Walking a nanobody across an NAD(P)-binding domain protein, one change at a time

The target is a vertebrate NAD(P)-binding domain-containing protein, and the binder is a nanobody, a single antibody domain of 121 residues. Every structure and every binding effect described here is a computational prediction, not a measurement. Residues are numbered sequentially along each chain shown, so the nanobody numbers do not follow an antibody scheme.

Target sequence: MKIALLGATGQTGQYLVKQALEQGHTVTAIVRNPEKLTVHHDNLKVVKADIFSANSLKTHFKDQDVVMSCLGFPASFFSVVTGYTMSMAAVIGAMREARVNRVITMTSWYTEPNSGTQSSYLIRFLLLPMIRSVLNNMYEMESFLQETQDINWTVVRPPGLKNLPATAQEFLTHEGYFVPDSSGQPARSAVGRGDVARFMLSLLNNNAWVKQGVAITTK

Starting binder sequence: QVQLQESGGGLVQAGGSLRLSCTYSGQTSGIAAMGWFRQAPGKERETVATITFKIGSTQYADAVKGRFTISRDNAKDTVYLEMNSLKPEDTAVYYCASVSLDYGGRYEINWGQGTQVTVSS

In silico complex, binder last:
């Protein structure tokens, strides 16, 4: 398949590029700084674009089968985060003009404001307050996608991330904002970035999560 | 990844003192906060004390206020828990944890293996 990828220079994006190329896909990596992506492959095209401009993105979306985004934006204590909503608005606008109708993006466990109440004290009272600005904008982006009926979107929600390669571990999935165990408590609350990339690529052959969010972890 | 190694646990009589150390190593530049947690047999793990790295703000559980102090030594890449006026109720496995954030808005939580503190009467 032909993949237009945003966030290719990020830690998850680098796993996604590598795995996509190994699977025989063609990748157009849309990046701010092409020099940061040192992978060379006959099926890899690296282009510079403004991720907040539909006009900048649309020429790179032409003839693509799917758009994938693993963009991330830093938490801010003193101001709102807007990068998730602004970039996705540009992506959707560019997709409509290029007539690409499949997008796979990633947010996080706990994006819905009340979804963290079953988590540990460390999560509820230290982590979530520290990253609230990111979670709020991720949730706003998900809300925007919920209203988007002409695009086959999927939102992948991972827990805390470790910089580890893909494994053969079975995925656990849930339609909510974390993956519960049998008692309703959060299941394994960490996943490797390589496995997030593996799951996102698996969605190319699977329509199970079209127009849905899916929380993931590994068994 | 961040690796955490606790030390300083042991057996101590009530009223005594103990100092726990948690040395952090690996990809430590993203650490935003660390804390001490404890779990007694048959009980849920609970927060003891936390410290943020940017501001140095500390928080304590009510049960340990005035008796325990969390601190950080940047030169030694170590967070301490100084425990004074120890009580039998303080008997637990004590765990160190870190919260790392990156510029992509992602987080990583790491736990130490724990160190046993036993307070005898």
């Amino acid at each position: 398949m032909k993949i237009a990828l945003l966030g290719a220079t990020g830690q998850t994006g680098q796993y996604l590029v590598k795995q996509a190329l190994e699977q025989g896909h063609t990748v157009t990596a849309i990046v701010r700084n092409p020099e940061k992506l040192t992978v060379h492959h006959d099926n890899l095209k690296v282009v510079k674009a403004d991720i907040f401009s539909a006009n900048s993105l649309k020429t790179h979306f032409k003839d693509q089968d799917v758009v994938m985004s693993c963009l991330g934006f830093p938490a801010s204590f003193f101001s709102v985060v807007t990068g998730y909503t602004m970039s996705m608005a540009a992506v959707i606008g560019a997709m409509r003009e290029a007539r690409v109708n499949r997008v796979i993006t990633m947010t996080s466990w706990y994006t819905e404001p009340n979804s963290g109440t079953q988590s540990s004290y460390l999560i509820r009272f230290l982590l979530l307050p520290m990253i609230r600005s990111v979670l709020n904008n991720m949730y706003e982006m998900e809300s925007f996608l919920q209203e988007t009926q002409d695009i086959n979107w999927t939102v992948v929600r991972p827990p805390g991330l470790k910089n580890l390669p893909a494994t053969a571990q079975e995925f656990l999935t849930h339609e909510g904002y974390f993956v519960p165990d049998s008692s309703g408590q959060p299941a394994r609350s960490a996943v490797g970035r390589g496995d997030v990339a593996r799951f996102m690529l698996s969605l190319l052959n699977n329509n199970a999560w079209v127009k849905q969010g899916v929380a993931i972890t590994t068994k | 990844q961040v690796q955490l190694q606790e030390s300083g646990g042991g057996l101590v009589q009530a009223g005594g003192s103990l100092r726990l150390s948690c040395t952090y190593s690996g990809q430590t530049s993203g650490i935003a906060a660390m804390g001490w947690f404890r779990q007694a047999p048959g009980k849920e793990r609970e927060t003891v004390a936390t410290i943020t790295f940017k501001i140095g703000s500390t928080q304590y559980a009510d049960a340990v206020k005035g008796r325990f102090t969390i601190s950080r030594d940047n030169a030694k890449d170590t967070v301490y828990l100084e425990m004074n006026s120890l009580k039998p109720e303080d008997t637990a496995v004590y765990y160190c944890a870190s919260v790392s954030l990156d510029y992509g808005g992602r987080y990583e939580i790491n736990w130490g293996q724990g160190t046993q503190v036993t307070v005898s009467s």

In the starting model, the nanobody leans mainly on its third loop, CDR3. Binder Val99 and Ile109 rest on a greasy helical patch of the target around Leu122, Ile123 and Leu126, joined by Ala33 from CDR1, Thr50 from CDR2, and the framework residues Phe37 and Trp111. Further along CDR3, binder Asp102 forms a salt bridge with target Arg193, and Gly104 and Gly105 share backbone hydrogen bonds with target Phe73. Binder Arg106 and Tyr107 reach the target strands near Met106, Gly160 and Leu161. This is the first best design so far, and each variant below is compared with whichever design holds that place.

The first variant carries two changes in CDR3, Gly104 to Pro and Arg106 to Ile. For the binder in complex with the target, this is predicted to be a strongly affinity-reducing pair of changes. Gly104 had backbone hydrogen bonds to target Phe73 and Tyr84, while the Arg106 side chain bonded to the backbone of target Met106 and Thr107. The model finds no dependable placement for the variant, so its new contacts cannot be read. One likely factor is that proline has no backbone N–H to offer and isoleucine has no polar side chain. The starting design stays the best so far.

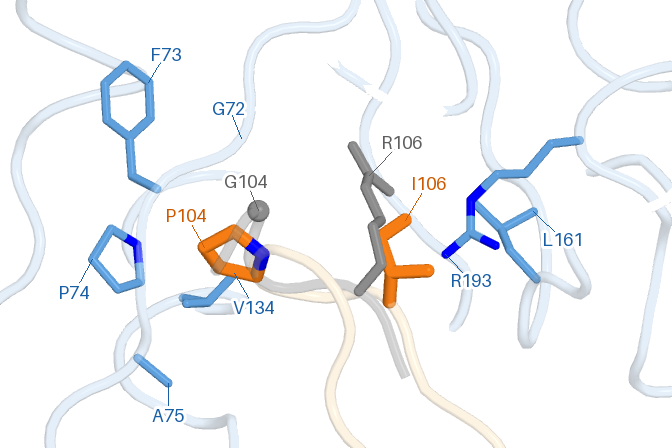
Gly104 to Pro and Arg106 to Ile on the binder, with the old side chains in gray, the new ones in orange, and target residues including Phe73, Leu161 and Arg193 in blue. Here and below, any dashes link polar atoms that lie close in one sampled model; only those that persist from model to model count as bonds in the text.

Next comes Asp102 to Tyr, also in CDR3. With this change, the binder is predicted to grip the target worse. Asp102 paired its negative charge with the positive charge of target Arg193, and Tyr102 makes only slight contact there. Binder Tyr103 now rests on target Gly72 and Phe73, but Ala33 loses its contacts and Gly105 loses its backbone bond to Phe73. The lost charge pairing probably matters, since tyrosine is neutral. The best design so far is unchanged.

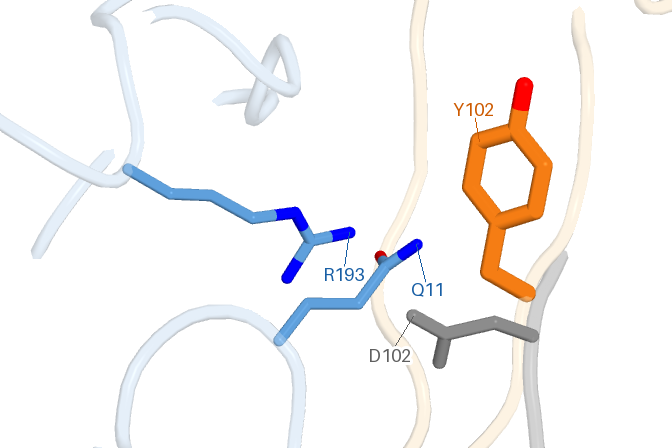
Asp102 to Tyr on the binder, shown with target Gln11 and Arg193.

The next variant joins Tyr103 to Leu with Gly105 to Val. In terms of binding the target, the pair presumably makes the binder far inferior to the best design so far. Tyr103 had only light contact with target Gly72, Phe73 and Pro74, whereas Gly105 held a backbone hydrogen bond with Phe73. No reliable pose emerges, so the contacts cannot explain the result or divide the blame. The bulk that valine adds where glycine had no side chain is one possible cause. The starting design is kept.

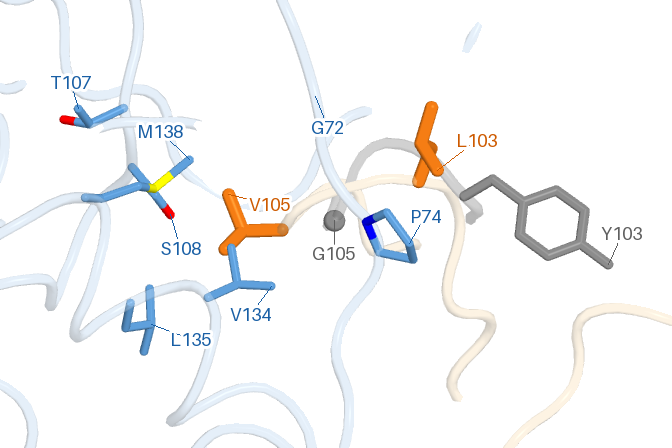
Tyr103 to Leu and Gly105 to Val on the binder, shown with target residues including Gly72, Pro74 and Val134.

Val99 to Ile is a small change at the CDR3 position facing the target's greasy helices. The model says it strengthens the interface with the target. Val99 touched Leu122 and Leu126, and Ile99 keeps both while adding Leu127. The extra carbon plausibly helps by covering more nonpolar surface. This variant becomes the best design so far.

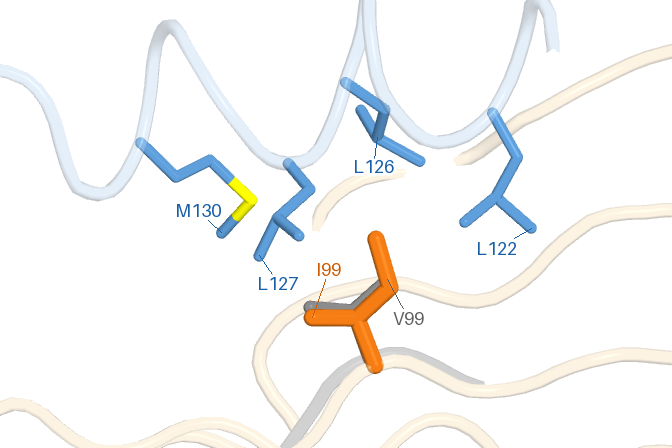
Val99 to Ile on the binder, shown with target Leu122, Leu126, Leu127 and Met130.

Built on that, the next variant carries Ala97 to Met and Gly104 to Ala. For the binder in complex with the target, this is predicted to be an affinity-enhancing pair of changes. Ala97 had only slight contact with target Leu122, and the longer Met97 now rests against it, while Ile99 gives up its own contact there. Ala104 adds a touch on target Gly72 and keeps the backbone bonds to Phe73 and Tyr84. The added nonpolar contact may be the reason, though the two changes cannot be credited separately. Both are carried forward in the new best design so far.

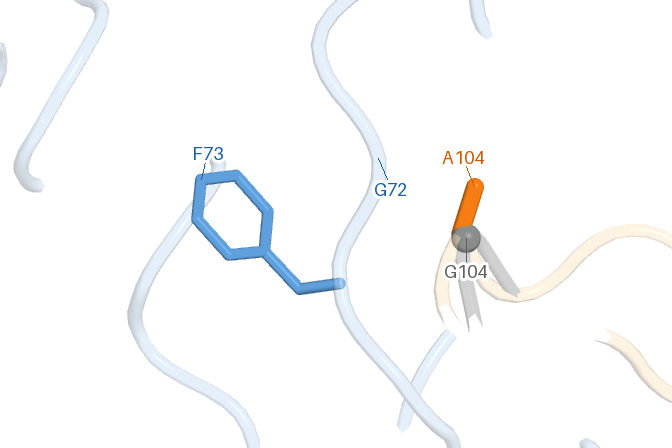
Gly104 to Ala on the binder, shown with target Gly72 and Phe73.

The next variant pairs Tyr107 to Val with Glu108 to Ser. With these changes, the binder is predicted to grip the target much worse. Tyr107 sat against target Leu127, Ile131, Pro159 and Gly160, and its side chain bonded to the backbone of Gly160. Glu108 formed a salt bridge with target Lys162. The variant has no trustworthy pose, but valine lacks the aromatic ring and the hydroxyl, and serine lacks the negative charge, so either loss could contribute. The best design so far stands.

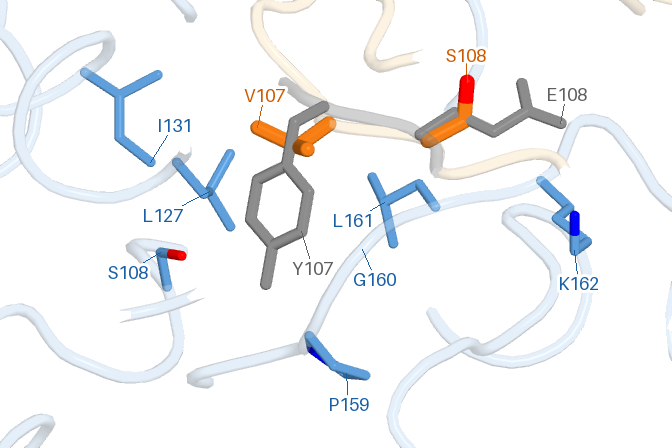
Tyr107 to Val and Glu108 to Ser on the binder, with the variant laid onto the earlier design's pose, near target residues including Ile131, Gly160 and Lys162.

Tyr107 to Asn now tests that position by itself. In terms of binding the target, this change presumably makes the binder far inferior to the best design so far. Again the model settles on no clear pose, so the new contacts are unknown. Asparagine is polar but small and not aromatic, which probably leaves it unable to replace tyrosine's broad contact with target Leu127, Ile131 and Pro159. The earlier design remains in place.

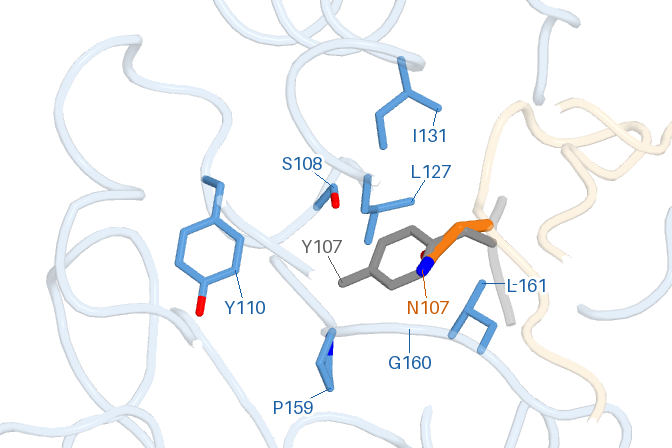
Tyr107 to Asn on the binder, shown with target residues including Leu127, Ile131 and Pro159.

The next variant takes Met97 back to Ala and changes Arg106 to His. The model says the pair greatly weakens the interface with the target. Ala97 returns to slight contact with Leu122, though Ile99 regains its own contact there. His106 still lies on Leu161 and bonds to Arg193, but loses target Met106 and the backbone of Thr107. Histidine's shorter side chain may be part of the cause, but the changes are not separated. Neither is carried forward.

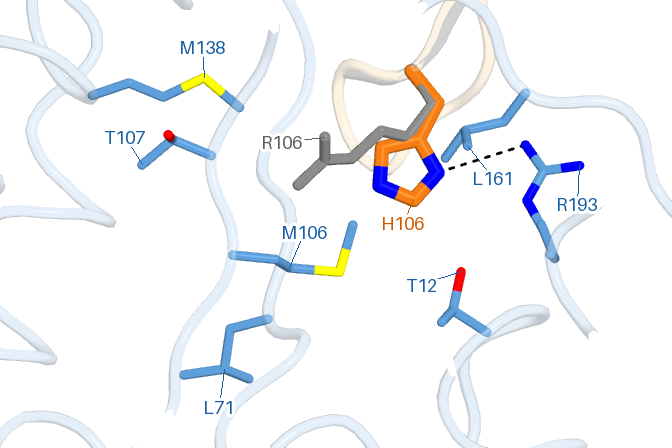
Arg106 to His on the binder, shown with target residues including Met106, Thr107, Leu161 and Arg193.

Here Ala104 to Pro comes with Arg106 to Phe. For the binder in complex with the target, this is predicted to be a strongly affinity-reducing pair of changes. Pro104 touches target Leu71 and Gly72 but has neither of Ala104's backbone hydrogen bonds. Phe106 gains contact with Met138 and keeps Met106 and Leu161, yet loses the bond to the backbone of Thr107. More greasy contact apparently does not make up for the lost polar contacts. The best design so far does not change.

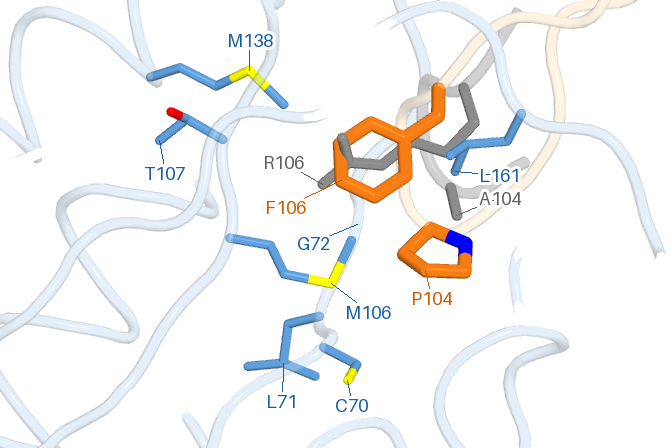
Ala104 to Pro and Arg106 to Phe on the binder, shown with target residues including Gly72, Met106, Met138 and Leu161.

The next variant combines Thr52 to Ile in CDR2 with Tyr103 to Met in CDR3. With these changes, the binder is predicted to grip the target better. Thr52 made slight contact with target Leu126, while Ile52 rests on both Phe77 and Leu126. Met103 settles on Pro74, which Tyr103 only grazed. Two nonpolar side chains meeting nonpolar target residues is a reasonable explanation, with the credit shared. Both changes enter the new best design so far.

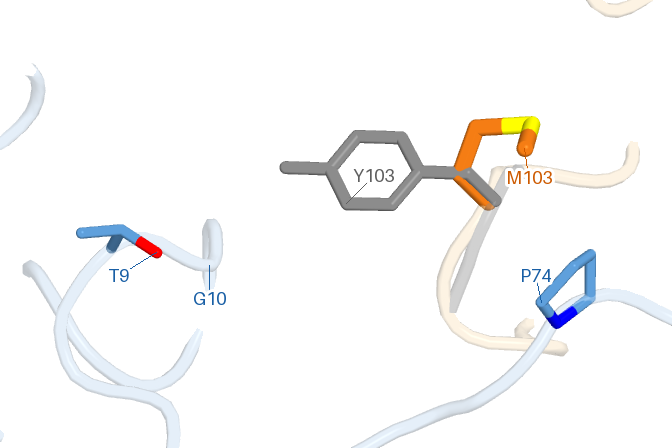
Tyr103 to Met on the binder, shown with target Thr9, Gly10 and Pro74.

Leu101 to Ile and Ala104 to Ile come next, both in CDR3. In terms of binding the target, they presumably make the binder inferior to the best design so far. Ile101 keeps Leu101's contacts with target Met130 and Ile131. Ile104 touches Gly72 and Phe73 but loses the backbone bonds to Phe73 and Tyr84, and Gly105 loses its bond to Phe73 as well. The bulk of Ile104 may disturb this stretch, although the pair leaves that unproven. Neither change is kept.

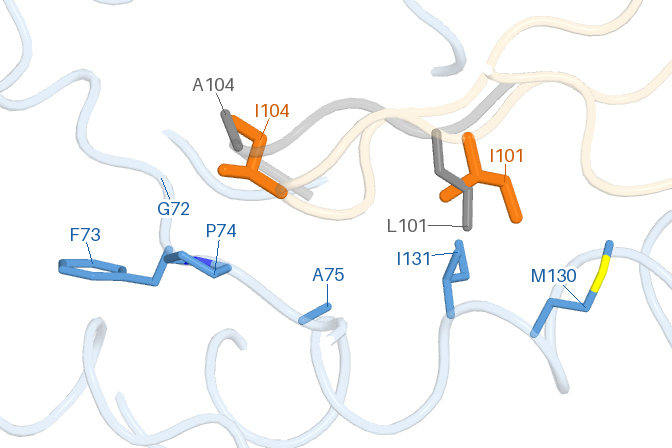
Leu101 to Ile and Ala104 to Ile on the binder, shown with target residues including Gly72, Phe73, Met130 and Ile131.

Arg106 to Leu puts a plain greasy side chain at that position, with nothing else altered. The model says it greatly weakens the interface with the target. Leu106 still rests on target Leu161 but loses Met106 and the hydrogen bond to the backbone of Thr107, and Met103 loses Pro74. Leucine cannot form that hydrogen bond, which probably contributes. Arginine stays in the best design so far.

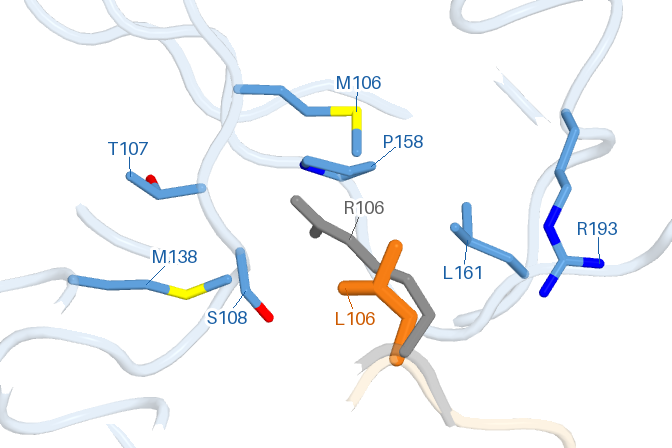
Arg106 to Leu on the binder, shown with target residues including Met106, Thr107 and Leu161.

Ile52 to Val trims a CDR2 side chain by one carbon. For the binder in complex with the target, this is predicted to be an affinity-neutral change. Ile52 rested on target Phe77 and Leu126, and Val52 only grazes them. The remaining nonpolar contact may be enough here. Isoleucine stays in the best design so far.

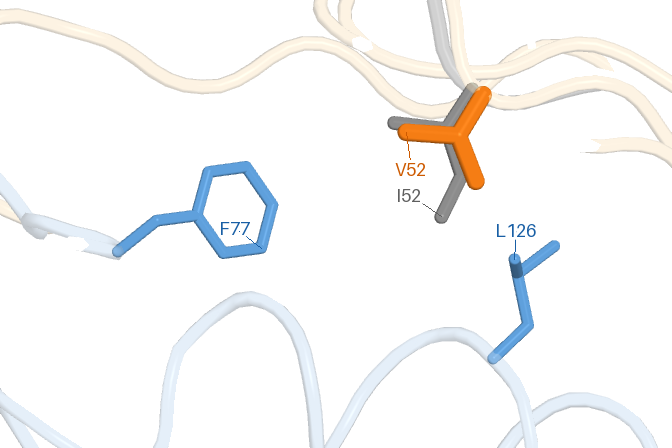
Ile52 to Val on the binder, shown with target Phe77 and Leu126.

Ala33 to Leu in CDR1 is now joined by Gly105 to Ile in CDR3. With these changes, the binder is predicted to grip the target much worse. Leu33 keeps the contacts with target Leu126 and Met130. Ile105 gains Pro74, Ala75, Ile131 and Val134, but the backbone bonds from positions 104 and 105 to Phe73 both disappear, and Ile52 and Ile99 let go of Leu126. The bulk at position 105 may force this shift, though Leu33 could also play a part. The best design so far is kept.

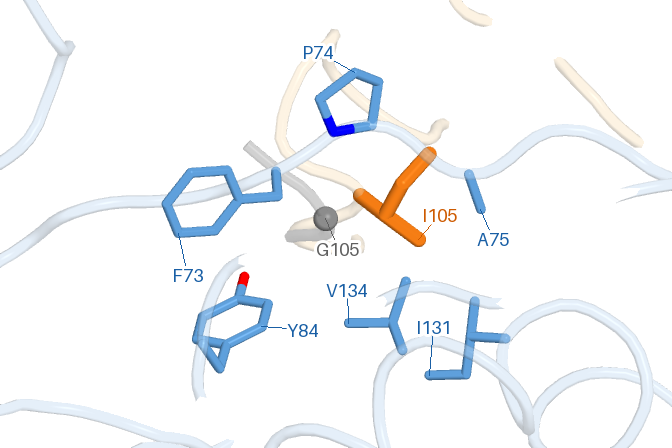
Gly105 to Ile on the binder, shown with target residues including Phe73, Pro74, Ile131 and Val134.

The next variant has Gly105 to Phe and Arg106 to Met. In terms of binding the target, the pair presumably makes the binder inferior to the best design so far. Phe105 spreads over target Ala75, Ser76, Phe77, Ile131 and Val134, yet both backbone bonds to Phe73 are lost again. Met106 keeps only Leu161. The new greasy contacts seem not to repay the lost hydrogen bonds, and the two changes cannot be told apart. Neither is carried forward.

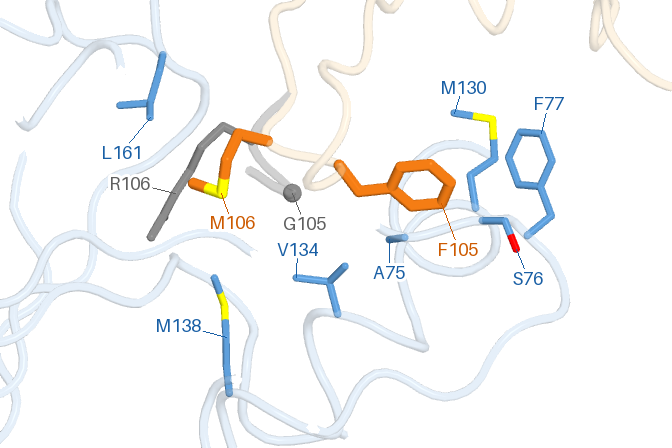
Gly105 to Phe and Arg106 to Met on the binder, shown with target residues including Phe77, Val134 and Leu161.

Ile55 to Leu in CDR2 arrives together with Tyr107 to Trp in CDR3. The model says the pair leaves the interface with the target intact, with binding predicted to be about the same. Leu55 rests on target Phe77, where Ile55 only grazed Phe78. Trp107 keeps Tyr107's neighbors and its backbone bond with Leu161, gives up the bond to the backbone of Gly160, and gains Tyr110 and a hydrogen bond to Ser108. A large aromatic side chain probably suits this spot in either form. The best design so far keeps Ile55 and Tyr107.

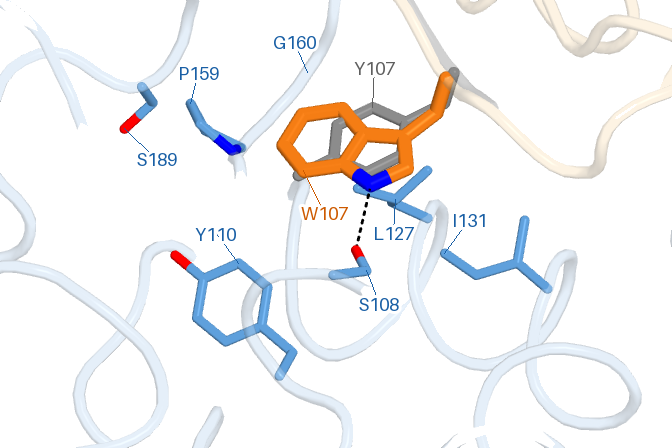
Tyr107 to Trp on the binder, shown with target residues including Ser108, Tyr110, Ile131 and Gly160.

Ala104 to Asn puts a small polar side chain in CDR3. For the binder in complex with the target, this is predicted to be an affinity-neutral change. Asn104 keeps its contact with target Gly72 and its backbone bond to Tyr84, but loses the one with Phe73. The modest size of asparagine may be why the site tolerates it. Alanine stays in the best design so far.

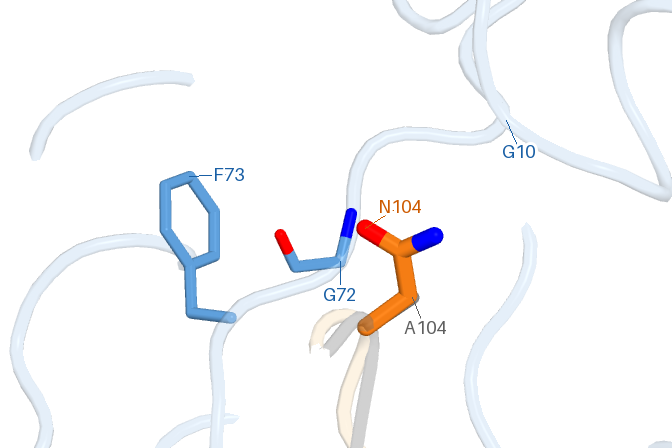
Ala104 to Asn on the binder, shown with target Gly10, Gly72 and Phe73.

Another variant repeats Ile55 to Leu, now with Arg106 to Lys. With these changes, the binder is predicted to grip the target much worse. Leu55 again rests on Phe77. Lys106 keeps the positive charge, the contacts with target Met106 and Leu161, and the hydrogen bond to the backbone of Thr107, so the listed contacts do not explain the drop. The best design so far stands.

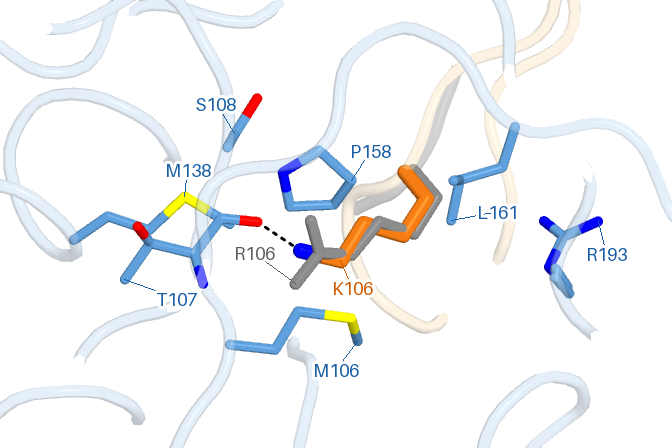
Arg106 to Lys on the binder, shown with target residues including Met106, Thr107 and Leu161.

The overall best is therefore the variant that added Ile52 and Met103 to a binder already carrying Met97, Ile99 and Ala104. It is predicted to bind far better than the starting design.

Final binder sequence: QVQLQESGGGLVQAGGSLRLSCTYSGQTSGIAAMGWFRQAPGKERETVATIIFKIGSTQYADAVKGRFTISRDNAKDTVYLEMNSLKPEDTAVYYCMSISLDMAGRYEINWGQGTQVTVSS

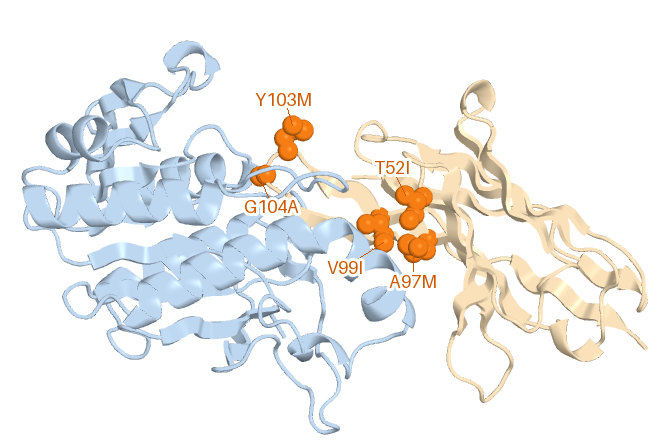
The whole final complex, with the target in pale blue, the binder in pale orange, and the side chains that differ from the start as orange spheres.

What the predictions favor for this target is a CDR3 that combines greasy contact, a few exact polar contacts and an undisturbed backbone. Position 106 is the strictest. Arginine outranks all six replacements tried, and leucine fails there by itself. The others came with second changes, but even lysine, with the same listed contacts, sits in a much weaker variant, so arginine is best left alone. Position 107 wants a large aromatic side chain. Asparagine alone is predicted to be very costly, while tryptophan holds level alongside Leu55. Position 102 wants a negative charge facing target Arg193, and Glu108 plausibly does the same for Lys162, though it was only tested together with a change at 107.

Against the target's helices, the predictions favor nonpolar side chains. Isoleucine at 99 helps on its own, and at 52 isoleucine and valine rank alike. Methionine at 97 and at 103 each arrived in a winning pair, so their individual worth is unsettled. At 104, small residues such as alanine and asparagine do well, while proline and isoleucine appear only in losing pairs. Glycine at 105 is the safe choice, since valine, isoleucine and phenylalanine all appear in weaker variants, though never alone. The trap to avoid is trading the hydrogen bonds of this loop for extra greasy bulk, because new contacts there did not bring better predicted binding.